How does a small helical protein grip a surface made largely of loops and rich in acidic side chains? This site offers carboxylates to pair with, exposed backbone to hydrogen-bond to and some nonpolar patches to cover, along with arginines that complicate the balance of charge. It belongs to a plasmid pRiA4b Orf3-like domain-containing protein from Secundilactobacillus.

The target sequence is: MAQGKVLQLKITLQDVNDQPVSREILVPDTVRYDQLHAIIQILFNWQNAHLHAFRPSNDTKVEYGIVMADDDFGLVETKPEGEFTALPDLKQGPVTYVYDFGDDWQHEIELTDTLSYDKVVAAGYQQLPVVINGSGAAPAEDSRTADEQVAGTQYDEQAINAQLMKLMSWWN

The starting binder, 81 residues long, is: RDRRAVDEFLRNPYPEGLEDARKNLEREAAVAGITLEEALEKFKEFVEAVERGDEEALARFPRRALEAFDGIYKRLLRLDQ

All structures and binding outcomes here come from computation, and none is measured. The binder meets the target mainly through helices 2 and 5. Each candidate makes its changes to the incumbent, the best binder so far.

## R63A and R78K

Do R63A and R78K, both in helix 5, improve binding? Yes, the prediction is an improvement. The binder's Arg63 lies against the target's Met68, which alanine only grazes. Lys78 keeps arginine's hydrogen bonds to the backbone of the target's Arg144 and Ala146 and adds contact with Thr145. Either change could be responsible, and both enter the incumbent.

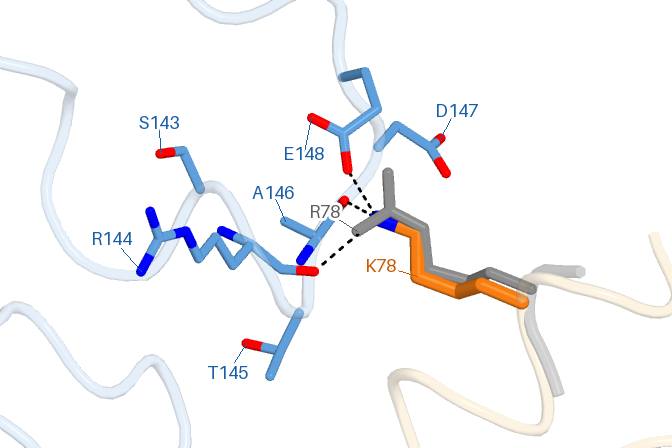
R78K beside the target's Arg144, Thr145 and Ala146, with the old side chain gray, the new one orange and target residues blue. Throughout, dashed lines are the polar contacts of just the one model drawn; only those that persist from model to model count as bonds in the text.

## R27Q and R60E

Would R27Q in helix 2 and R60E in helix 4 hurt binding? Yes, they are predicted to hurt badly, and the binder cannot be placed reliably. The incumbent's Arg27 forms a salt bridge with the target's Asp104, which neutral glutamine cannot do. Position 60 skims the target's Asp72, so glutamate there may add repulsion.

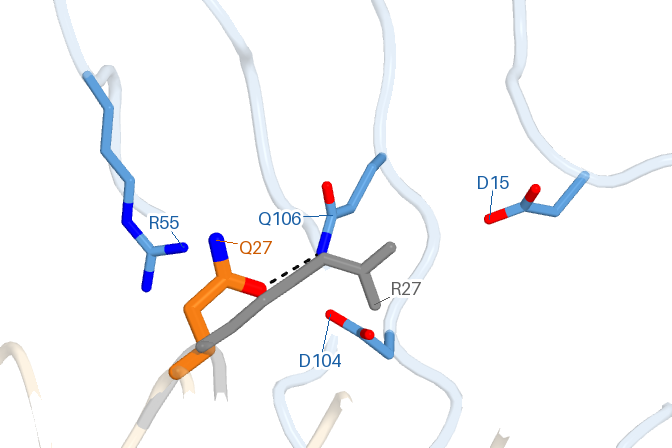
R27Q with the target's Asp104 and Gln106.

## R27L and R75D

How do R27L and R75D alter the interaction? It is greatly diminished in the prediction, with no dependable binding position. Leucine cannot pair with the target's Asp104. The binder's Arg75, in helix 5, hydrogen-bonds to the backbone of the target's Gly102 and rests against Arg144 and Thr145. Aspartate might suit the charge of Arg144, but it is short and cannot donate that bond.

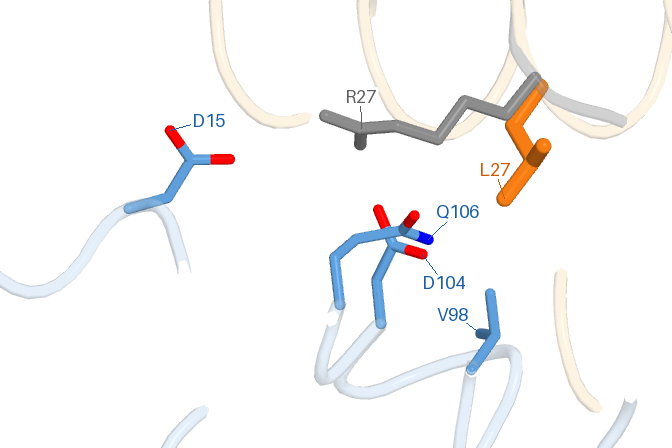
R27L, laid onto the earlier design's pose, near the target's Asp104 and Gln106.

## A32V, A63L and E67K

Is a candidate with A32V, A63L and E67K an improvement? No, it is a large predicted regression, and its placement is uncertain. The binder's Glu67, in helix 5, hydrogen-bonds to the target's His50 and to the backbone of Leu51 and Phe101. Lysine cannot accept hydrogen bonds, although the nearby Asp100 might welcome its charge. The other changes enlarge alanines beside the target's Phe73 and Met68, so crowding is also possible.

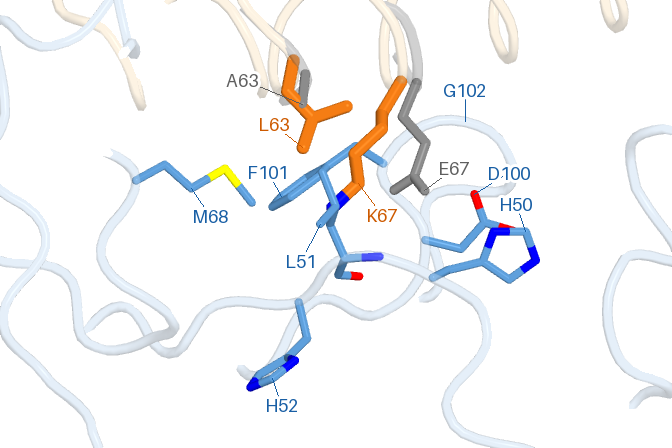
E67K and A63L, laid onto the earlier design's pose, near the target's His50, Leu51, Met68 and Asp100.

## E28D, E67N and R75K

Would the milder changes E28D, E67N and R75K hurt? Yes, predicted binding falls sharply, and no trustworthy complex emerges. Each side chain gets shorter. The binder's Glu28, in helix 2, only brushes the target's Phe101, but Glu67 and Arg75 make hydrogen bonds that asparagine and lysine may be unable to reach.

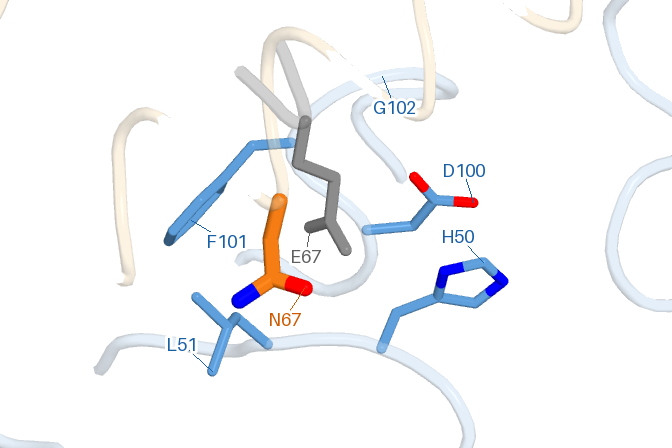
E67N among the target's His50, Leu51 and Phe101.

## V31P and E67D

What do V31P and E67D do to the interaction? They are predicted to weaken it severely, leaving the binder's position in doubt. Aspartate keeps Glu67's charge but may fall short of the target's His50 and backbone. Proline replaces a valine lightly touching the target's Val76 and could distort helix 2, so the shorter acid cannot take the blame alone.

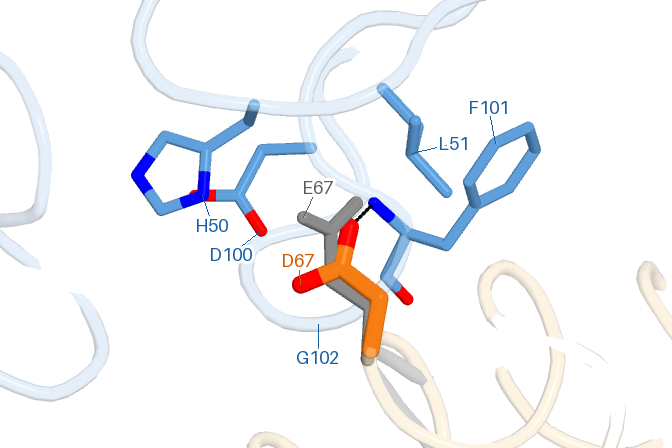
E67D with the target's His50, Leu51 and Asp100.

## E28D and K74Y

Do E28D and K74Y make a better binder? No, the prediction is far worse and yields no reliable arrangement. The binder's Lys74, in helix 5, lies along the target's Thr145, where a rigid ring may fit less easily than a flexible chain. Shortening Glu28 may matter too, though its slight contact with the target's Phe101 explains little.

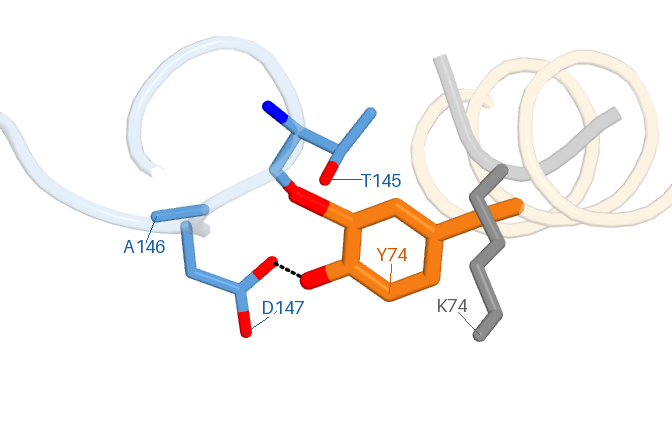
K74Y beside the target's Thr145, Ala146 and Asp147.

## A32L and E67I

Would A32L and E67I harm the binder's hold? Yes, the expected harm is large, with no credible docking. Isoleucine could touch the target's Leu51, but it offers nothing to Glu67's hydrogen-bond partners. Leucine also adds bulk in helix 2, where Ala32 already meets the target's Phe73.

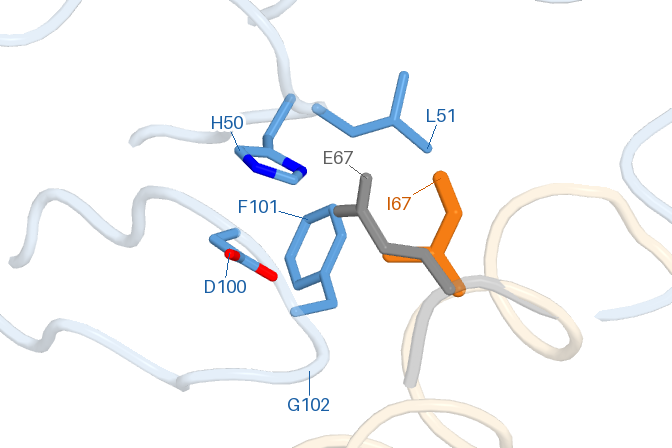
E67I, laid onto the earlier design's pose, near the target's His50, Leu51 and Phe101.

## A68F and G71H

How does the interaction respond to A68F and G71H in helix 5? It is much diminished in the model, which cannot settle where the binder sits. The binder's Ala68 rests on the target's Phe101, and Gly71 passes just by Gly102 and Thr145. These small residues probably let the helix approach closely, and rings may push it away.

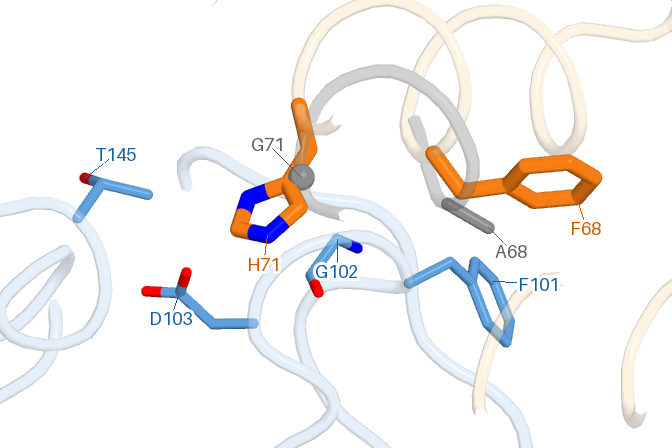
G71H and A68F facing the target's Phe101, Gly102 and Thr145.

## A21L

Does A21L in helix 2 improve binding? Yes, it is predicted to. Neither alanine nor leucine makes lasting contact with the target, although the binder's Lys78 now also leans on the target's Ala146. Leucine may steady the binder's own fold, but the contacts do not establish a cause. A21L joins the incumbent.

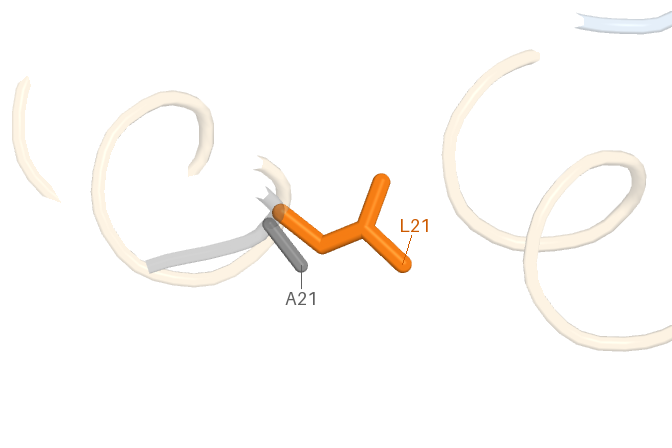
A21L, with no target residue close enough to be drawn.

## N24M and R27I

Would N24M and R27I in helix 2 hurt? Yes, a great deal, by prediction. The binder's Asn24 hydrogen-bonds to the backbone of the target's Phe101 and Gly102, whereas methionine merely touches Gly102 and Asp104. Ile27 gives up the Asp104 salt bridge and lies against the target's Arg55. A backbone bond to the target's Leu75 shifts from the binder's Val31 to Ala30, and helix 5 loses some contact. Nonpolar contact seems a poor substitute for these polar bonds.

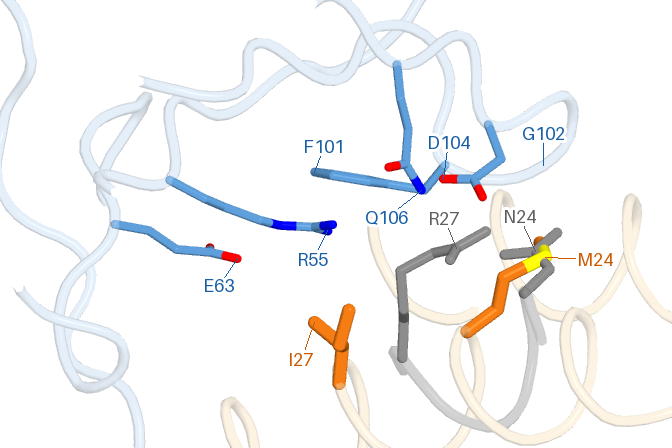
N24M and R27I with the target's Arg55, Phe101, Gly102 and Asp104.

## R27K

How does R27K alone alter the interaction? The predicted interaction is diminished. Like arginine, lysine forms a salt bridge with the target's Asp104 and touches Gln106, so the contacts do not explain the loss. Arginine's longer reach and flat guanidinium group may simply fit better.

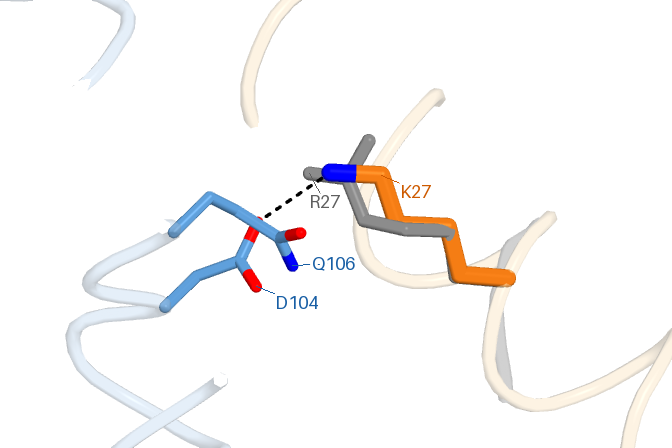
R27K with the target's Asp104 and Gln106.

## N24F and K78H

Are N24F and K78H an improvement? No, they bring a steep predicted regression and an unresolved binding position. Phenylalanine cannot reproduce Asn24's hydrogen bonds to the target's backbone. Histidine, shorter than lysine and usually neutral, may miss the backbone of the target's Ala146.

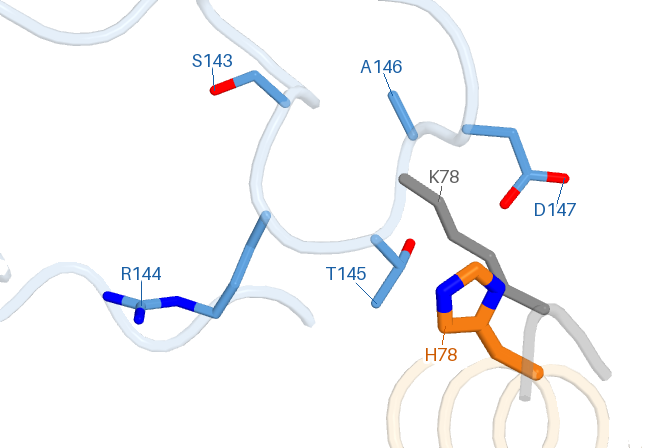
K78H near the target's Arg144, Thr145 and Ala146.

## A63P, R64W and Q81L

Would A63P, R64W and Q81L hurt binding? Yes, they are predicted to. The binder's Arg64, in helix 5, forms a salt bridge with the target's Glu63 and touches Phe101. Tryptophan keeps Phe101, adds Phe73 and hydrogen-bonds to Asp71, but forfeits the bridge. Pro63 meets the target's Met68, while terminal Leu81 loses a faint contact with Asp147. The binder's Glu28 gains a salt bridge to the target's Arg55, yet the new contacts apparently fail to compensate.

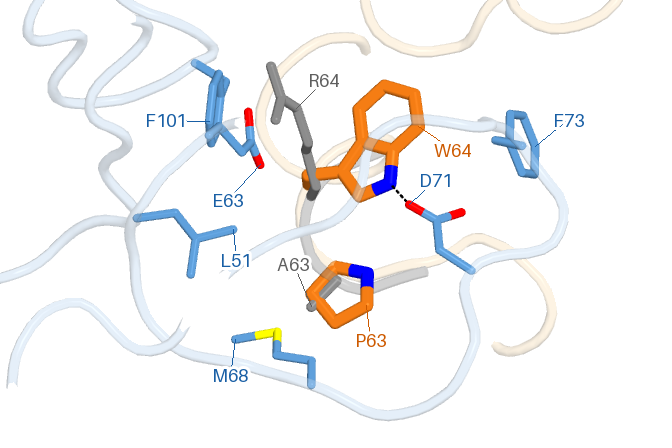
R64W and A63P among the target's Glu63, Met68, Asp71, Phe73 and Phe101.

## A63R, E67F and K78S

What happens to the interaction with A63R, E67F and K78S? It is predicted to weaken drastically, with no convincing placement. Arg63 restores a residue the starting binder accommodates, so suspicion falls on the others. Phenylalanine cannot make Glu67's hydrogen bonds, and serine is probably too short to reach the target's Ala146.

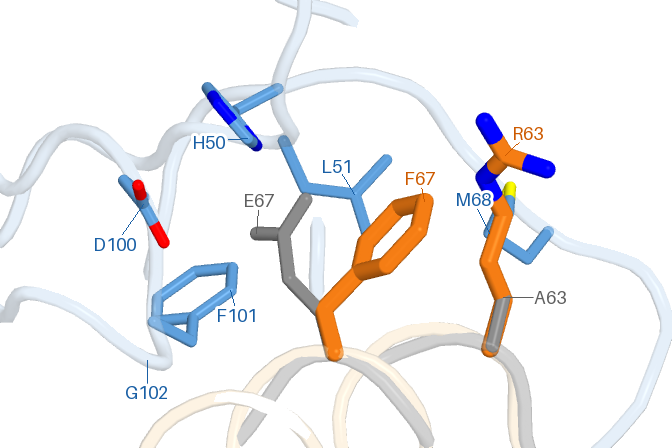
E67F and A63R, laid onto the earlier design's pose, near the target's His50, Leu51, Met68 and Phe101.

## A57K and P62S

Do A57K and P62S improve binding? Yes, the model favors them. Position 57, in helix 4, stays clear of the target. In the loop before helix 5, the binder's Pro62 touches the target's Asp70. Serine keeps that contact and adds a backbone hydrogen bond to Asp72, plausibly because it has the backbone NH that proline lacks. Lysine's charge could also help near an acidic target. Both changes enter the incumbent.

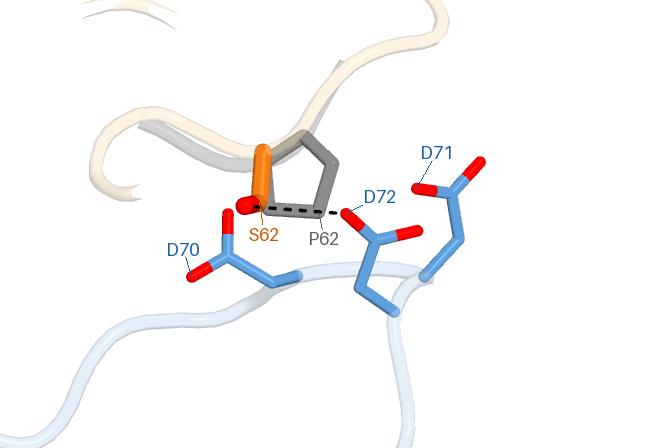
P62S beside the target's Asp70, Asp71 and Asp72.

## R27D

Would R27D hurt? Yes, it is expected to weaken binding. Aspartate hydrogen-bonds to the target's Gln106 but puts a negative charge beside Asp104, where arginine forms a salt bridge. Repulsion plausibly contributes, though lysine also falls short here, suggesting that shape matters along with charge.

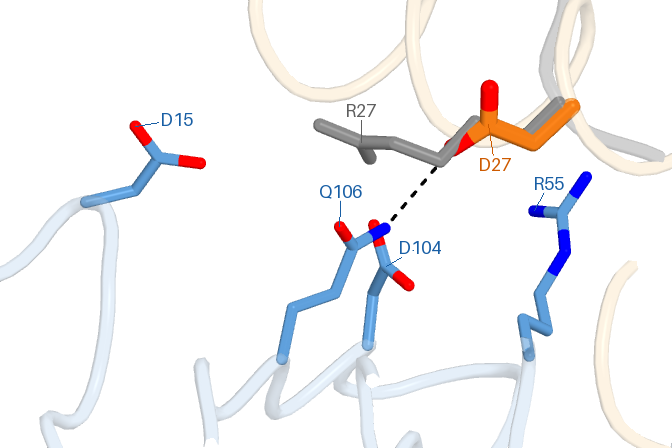
R27D near the target's Asp104 and Gln106.

## N24Q, E28Q and K78R

How do N24Q, E28Q and K78R alter the interaction? It is predicted to be enhanced. Gln24 preserves asparagine's bonds to the backbone of the target's Phe101 and Gly102. Arg78 bonds to the backbone of the target's Ser143 as well as Arg144 and Ala146, as suits a side chain rich in donors. Gln28 gives up the incumbent's salt bridge to the target's Arg55, and the binder's Arg75 loses its bond to Gly102. The changes share the credit, and all are kept.

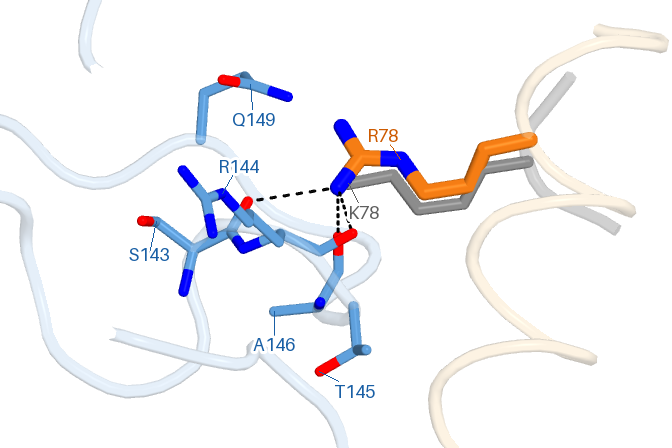
K78R with the target's Ser143, Arg144 and Ala146.

## What the target asks for

That candidate is the best overall, with a confidently modelled interface and far better predicted binding than the start. It carries A21L, N24Q, E28Q, A57K, P62S and R63A, with position 78 back at arginine.

Its sequence is: RDRRAVDEFLRNPYPEGLEDLRKQLERQAAVAGITLEEALEKFKEFVEAVERGDEEKLARFSARALEAFDGIYKRLLRLDQ

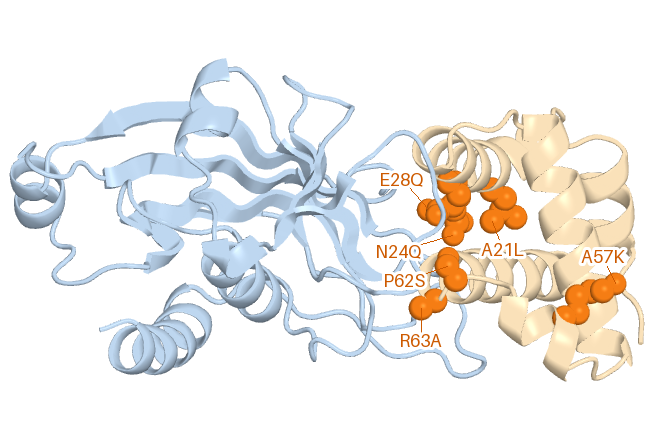
The final complex, with the target pale blue, the binder pale orange and side chains that differ from the start as orange spheres.

In the binder's helix 2, the predictions favor an amide at 24 for the backbone of the target's Phe101 and Gly102, and arginine at 27 for Asp104, ahead of both lysine and aspartate. Val31 lies against the target's Leu75 and Val76. Away from the interface, leucine is preferred to alanine at 21.

In helix 5, they favor Glu67 for the target's His50 and nearby backbone, despite the neighboring Asp100. Every candidate replacing it fares far worse, though always with other changes present. The favored designs also keep Arg64 for the target's Glu63, small residues at 68 and 71, and long basic side chains at 74, 75 and 78 along the target's loop from Ser143 to Ala146. Serine at 62 and alanine at 63 accompany backbone bonds to the target's acidic loop around Asp70.

With the caution that most evidence comes from combined changes, the predictions argue against shortening the side chains that reach the target's backbone, trading them for nonpolar ones, placing proline in the contact helices, or adding bulk where the binder already sits close.